Engineer: Our target is a DUF6884 domain-containing protein from Flavobacteriales: MLAYCTYCSAKKTHSEELLPAIDLYKSERITAVFNLAKTECRRFLILSGKLGVIEPYQKIDYYDHLLKPSEVDGHAELVASQLKEKKISQLVFFMNSITHDKNIKPYADCIIKAAAKSQISIEFRDAPFSD

The starting design is a 90-residue minibinder: NLDEEELERLIRELVSLLREMGIIEDMDYEKAKSYINALVFYFRQAAEDAEEFDRAAEDFLRLYKGLDEELIRRFVRLLRRYAEVKEASQ

A model of the two together, with the target as the first chain:
Amino acid sequence: MLAYCTYCSAKKTHSEELLPAIDLYKSERITAVFNLAKTECRRFLILSGKLGVIEPYQKIDYYDHLLKPSEVDGHAELVASQLKEKKISQLVFFMNSITHDKNIKPYADCIIKAAAKSQISIEFRDAPFSD
Amino acid sequence: NLDEEELERLIRELVSLLREMGIIEDMDYEKAKSYINALVFYFRQAAEDAEEFDRAAEDFLRLYKGLDEELIRRFVRLLRRYAEVKEASQ
Repeated sequence: MLAYCTYCSAKKTHSEELLPAIDLYKSERITAVFNLAKTECRRFLILSGKLGVIEPYQKIDYYDHLLKPSEVDGHAELVASQLKEKKISQLVFFMNSITHDKNIKPYADCIIKAAAKSQISIEFRDAPFSD
Repeated sequence: NLDEEELERLIRELVSLLREMGIIEDMDYEKAKSYINALVFYFRQAAEDAEEFDRAAEDFLRLYKGLDEELIRRFVRLLRRYAEVKEASQ
């Protein structure tokens, strides 16, 4: 199964209640990729710095964690396991420019390493909107 | 044409190196080619020039423990050459 994927955002809705992931992250990029996935009848996943890959309607707690370079190997193992459990065989990862936001780099490292570990096809694309 | 022949030679060698490094052991050739193209895109997004491209590729490969440094250097040289030929052919 092919999935469209993009990373989480630092800008989040503050709530004491669990929220669907798509409602927690305040990002035009995430919303745009989700809408694109729906239009093309593709599954959609969000790469969280804390939880690995998550579904858009999965209810999650507020968190404040930026994926660090030292965490990439462990996080990639988690993500690879999740991709296998979800039966994903092909991933398209949407991202903004790393030269303009270096915080993206650990997420890109994580997803491409996870794709190799799970033996799935991966493609990168420019995201339709910037954060 | 000559660019297409060079691209095919480069990508075959790059796939062979990824397998030798143990990064894509069981990935079929078409998936391995997709992975190479994904690496080019990614390292371009991380870099403003060729030196930064090479450094990004080296940093990524050094996330894998125990890789032979000569294999890393050879892969990075070939990847940058592949990226350059591909860009010039478009």

How does it sit?

Analyst: All structures and outcomes here are computed predictions, not measurements. The binder's second helix lies across a target helix and strand. Its Y35 and L39 cover target I112, A38 and F41 meet target F124, and Y42 hydrogen-bonds to target D109. Binder F60 and L63 join in from the third helix.

Engineer: What's the verdict on A38V with A47E?

Analyst: Unfavourable, with weaker predicted binding. The candidate cannot be placed confidently. Binder A38 nestles against target I122 and F124, while loop residue A47 only grazes target T99. Valine may crowd the strand, but neither mutation is tested alone.

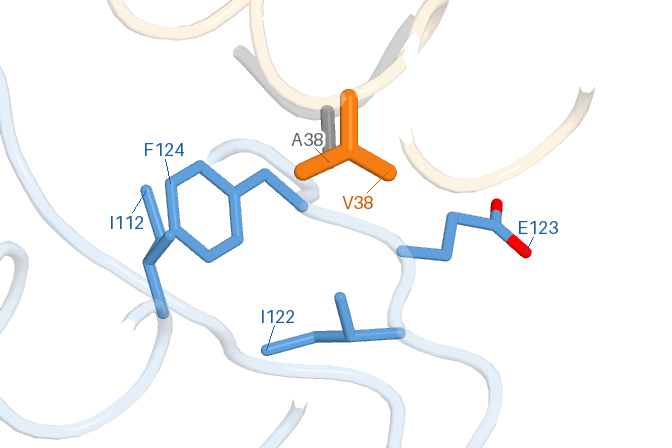
A38V beside target I112, I122, E123 and F124, with the old side chain gray, the new one orange and target residues blue. Each close-up shows one of several predicted models, with close polar atoms joined by dashes; only those that persist from model to model count as bonds in the text.

Engineer: Does L39M represent an improvement?

Analyst: No, predicted binding is about the same. Either side chain rests against target I112, suggesting that both hydrophobic shapes fit. We keep leucine.

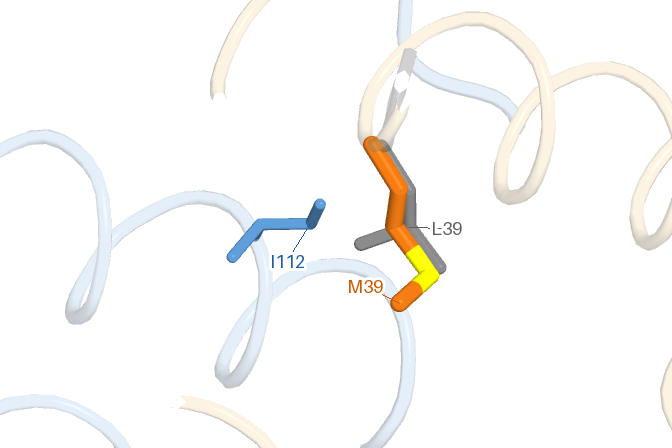
L39M beside target I112.

Engineer: Does M27H cost us anything?

Analyst: No cost; modelled binding holds. This loop methionine touches target Q119, whereas histidine finds no lasting partner, so that contact seems dispensable. The parent stays.

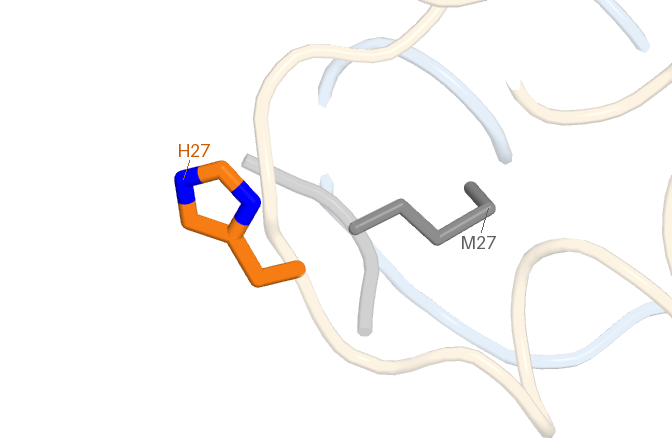
M27H, with the old binder overlaid on the new pose and no target residue near enough to draw.

Engineer: What's the verdict on F60H?

Analyst: Very favourable: predicted binding improves greatly, and this becomes the parent. Phenylalanine leans on target I112 from the third helix. Histidine instead contacts target K113 and hydrogen-bonds to D109. A polar ring probably suits these charged neighbours better.

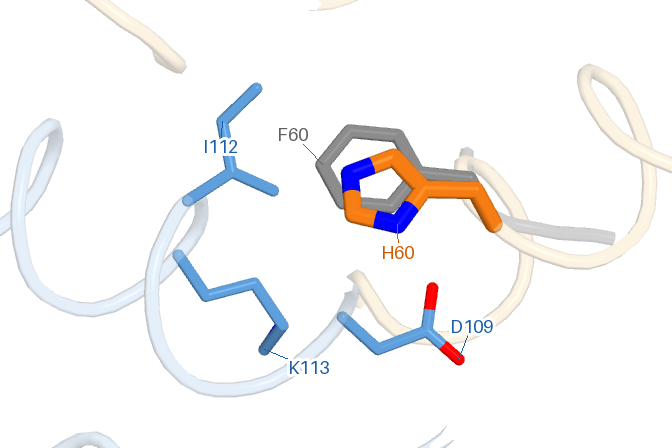
F60H with target D109, I112 and K113.

Engineer: Is F41Y with Y42H an improvement?

Analyst: No, a large predicted regression. Binder Y41 gains hydrogen bonds to target D126 but leaves R125. Binder H42 keeps the bond to target D109 yet loses M95, I98 and K105. The smaller ring may leave this largely hydrophobic patch underfilled.

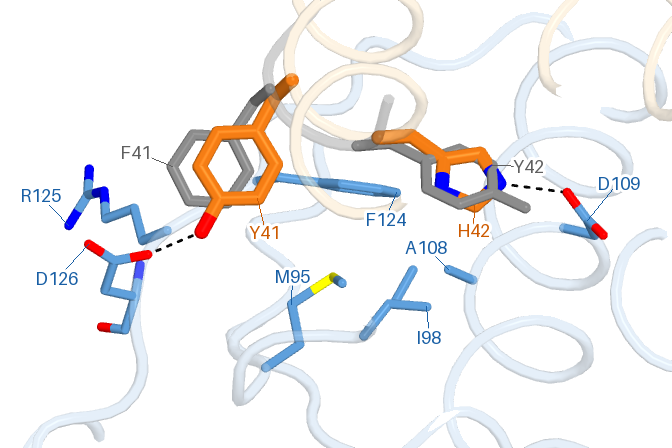
F41Y and Y42H among target M95, I98, D109, F124 and D126.

Engineer: Does combining E20R, F41Y and Y42H cost us binding?

Analyst: Yes, the predicted loss is large. Position 20, on the first helix, makes no consistent target contact with either charge. The rings lose the same contacts as before, with no evident rescue from arginine.

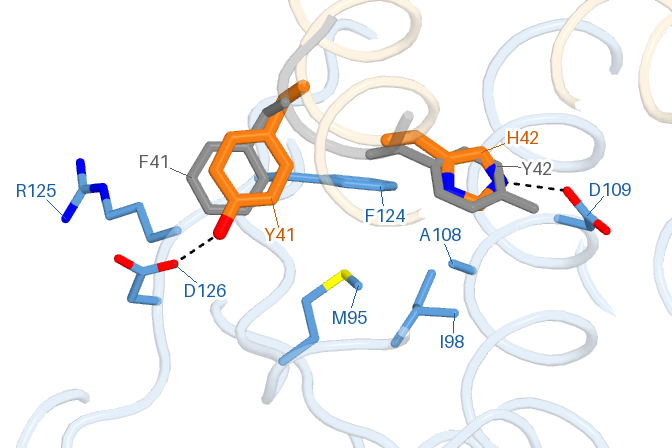
F41Y and Y42H in the E20R candidate, near target A108, D109, F124 and D126.

Engineer: What's the verdict on E25G with Y42H?

Analyst: Unfavourable, with weaker computed binding. Loop residue 25 goes from no stable contact to brushing target Q119, while H42 again gives up target M95, I98 and K105. With binder F41 untouched, suspicion falls more firmly on histidine.

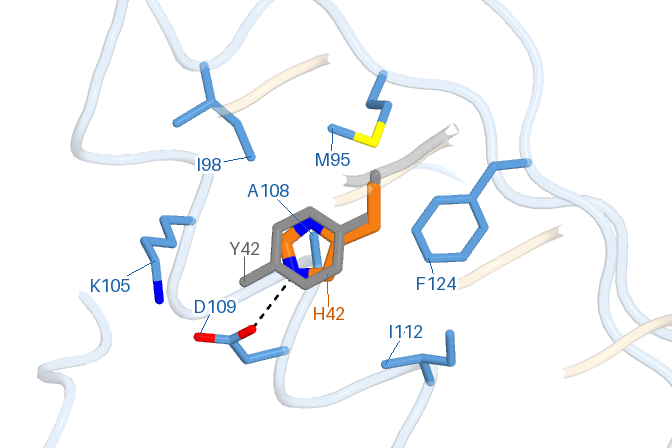
Y42H with target M95, I98, K105, D109 and F124.

Engineer: Does F41L improve matters?

Analyst: No, it's a predicted regression. Phenylalanine spans target M95, F124, R125 and D126, and leucine holds none of them steadily. Binder Q45 also loses its backbone bonds to target I98 and T99. Leucine probably lacks the reach for this surface.

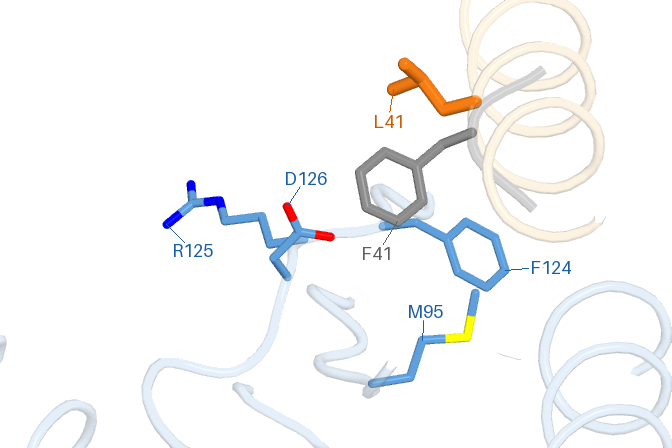
F41L beside target M95, F124, R125 and D126.

Engineer: Is there a cost to F41I with Y42R?

Analyst: Yes, predicted binding falls sharply, and no reliable arrangement emerges. Both rings that flank target F124 are gone. A branched side chain and a charged one presumably replace them poorly, though their effects can't be separated.

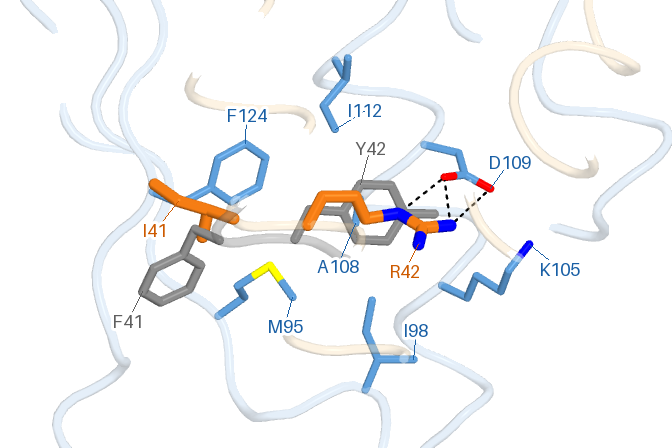
F41I and Y42R with target M95, I98, D109 and F124.

Engineer: What's the verdict on Y35L with F41Y?

Analyst: Favourable: modelled binding improves, and both mutations enter the parent. Binder L35 keeps target A116 but releases I112, which binder H60 now touches. Binder Y41 retains phenylalanine's contacts with target M95, F124 and R125 and hydrogen-bonds to D126's side chain and backbone. The added hydroxyl plausibly helps, but neither mutation is isolated.

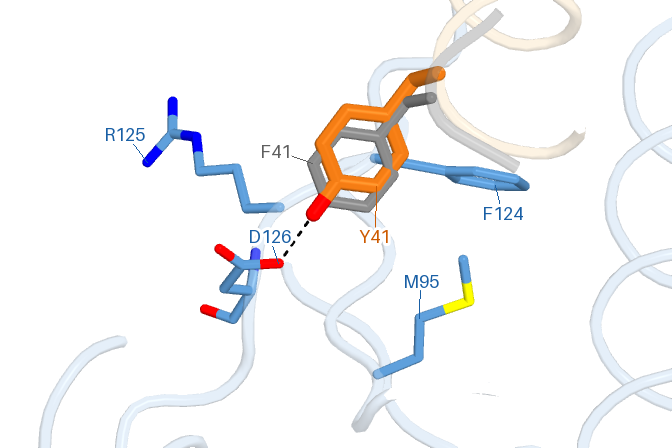
F41Y against target M95, F124, R125 and D126.

Engineer: Does Y41P with Y42F represent an improvement?

Analyst: No, a severe predicted regression, without a trustworthy pose. The parent's tyrosines hydrogen-bond to target D126 and D109, and both hydroxyls disappear. Proline may also distort the second helix, since it lacks the backbone hydrogen that helices use.

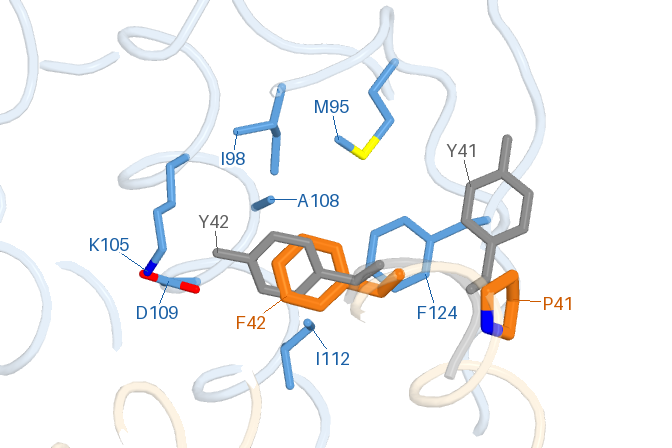
Y41P and Y42F with target M95, I98, D109 and F124.

Engineer: Does A46L cost anything?

Analyst: No cost; binding is expected to hold. At the end of the second helix, alanine skims target I98 and T99, while leucine settles against I98. That fuller contact brings no clear benefit, so the parent stays.

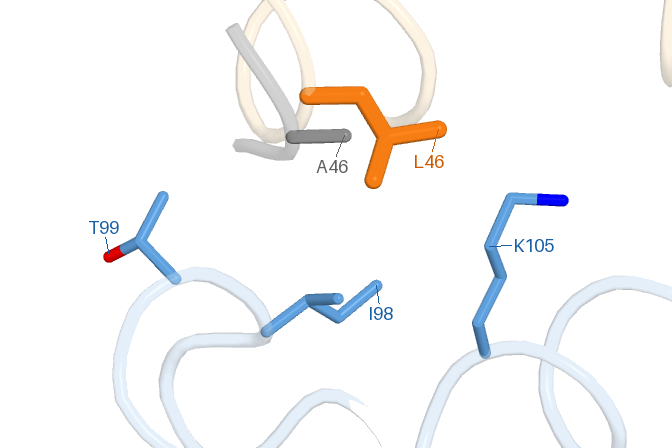
A46L near target I98, T99 and K105.

Engineer: What's the verdict on I24L, Y41K and Q45F together?

Analyst: Neutral, with predicted binding essentially unchanged. Loop residue 24 loses its faint touch on target A116. Binder K41 keeps target F124 and forms a salt bridge with D126, but leaves M95 and R125. Binder F45 trades glutamine's hydrogen bond to target D126 for broad contact, including M95, F124 and R125, so it may compensate for the missing ring. None is carried forward.

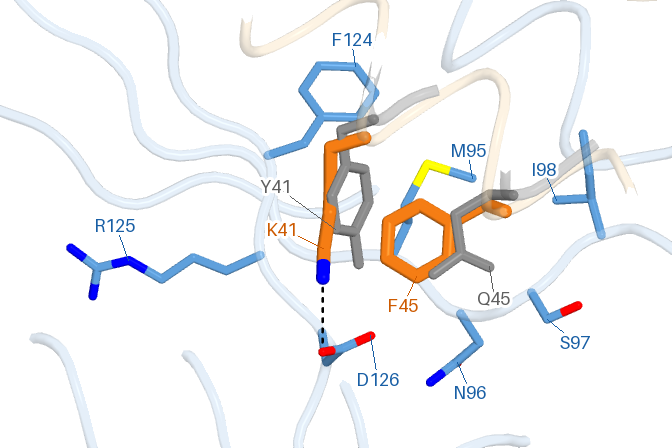
Y41K and Q45F among target M95, N96, S97, F124, R125 and D126.

Engineer: Is the candidate with E25G, A46L and V76I an improvement?

Analyst: Yes, a predicted improvement, and it becomes the parent. Binder L46 reaches target I98 and K105. Binder G25 only brushes target Q119, but neighbouring I24 takes over M27's backbone hydrogen bond to it, perhaps through added loop flexibility. Position 76, on the fourth helix, stays off the interface. A46L alone is neutral, so the gain seems to need at least one companion.

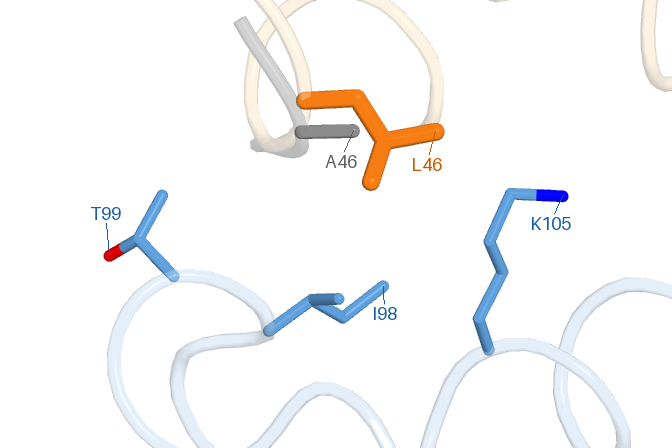
A46L in the combined candidate, with target I98, T99 and K105.

Engineer: Does Q45G cost us binding?

Analyst: No, computed binding holds. Glutamine's hydrogen bond to the backbone of target I98 goes, and glycine scarcely meets target T99. That bond appears expendable, though we keep Q45.

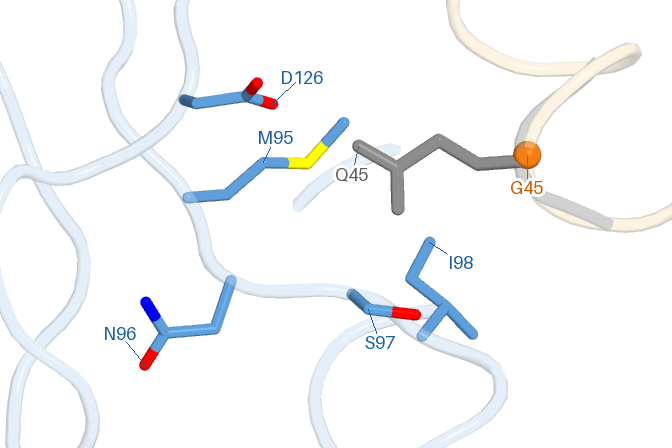
Q45G near target M95, N96, S97, I98 and D126.

Engineer: What's the verdict on I24M with A38S?

Analyst: Very unfavourable, with far weaker predicted binding. Binder residue 24 loses its backbone bond to target Q119. Binder S38 hydrogen-bonds to the backbone of target I122 but loses alanine's snug fit against I122 and F124. Burying a hydroxyl there may be costly, although either mutation could be responsible.

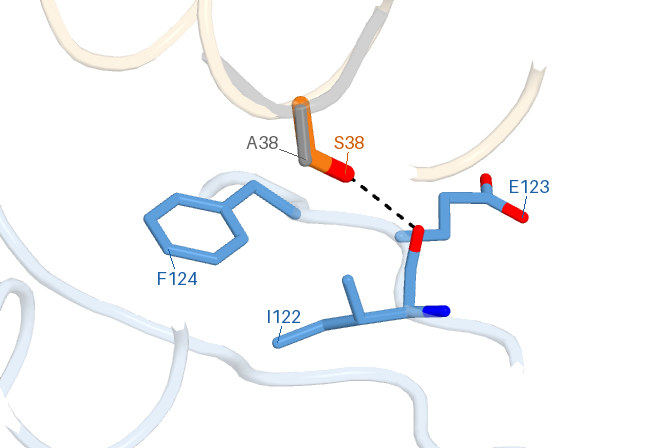
A38S beside target I122, E123 and F124.

Engineer: Does I23V with Q45G improve binding?

Analyst: No, it's predicted to be neither better nor worse. Loop position 23 just grazes target A116 either way. Binder G45 again drops the bond to target I98, and binder L46 slips off target K105, without evident penalty. The parent stays.

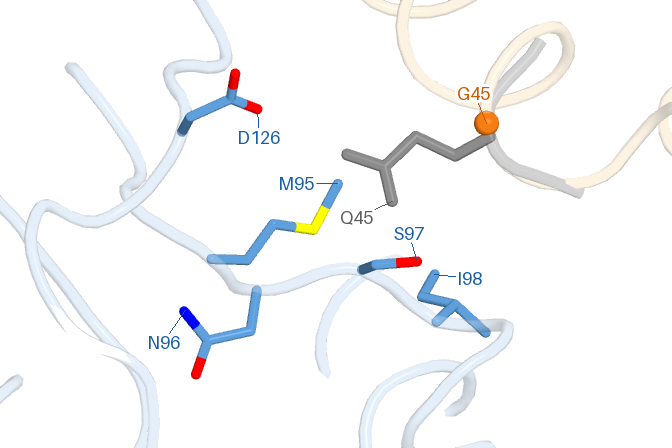
Q45G in the I23V candidate, near target M95, S97, I98 and D126.

Engineer: Which design is best overall?

Analyst: The one carrying E25G, Y35L, F41Y, A46L, H in place of F60, and V76I. It has a confidently modelled interface and far better predicted binding than the start: NLDEEELERLIRELVSLLREMGIIGDMDYEKAKSLINALVYYFRQLAEDAEEFDRAAEDHLRLYKGLDEELIRRFIRLLRRYAEVKEASQ

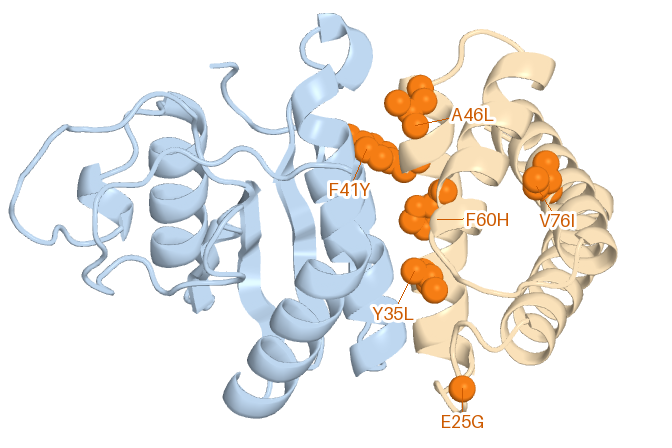
The final complex, with the target pale blue, the binder pale orange and changed side chains as orange spheres.

Engineer: What does this target want from a binder?

Analyst: The predictions favor a helix laid over target I112, I122 and F124, with hydrogen bonds to the bordering aspartates. Binder position 42 suits tyrosine, which covers hydrophobic surface while bonding to target D109. Position 41 suits an aromatic ring, with tyrosine bonding to target D126, although lysine is tolerated in a candidate that also carries F45. Histidine at 60, also engaging target D109, gives the clearest single gain. Position 38 appears to need something small and nonpolar, whereas 27, 39, 45 and 46 allow some variety.

The predictions argue against leucine at 41 and, on the evidence of combined mutations only, against isoleucine or proline there, replacing Y42, or putting valine or serine at 38.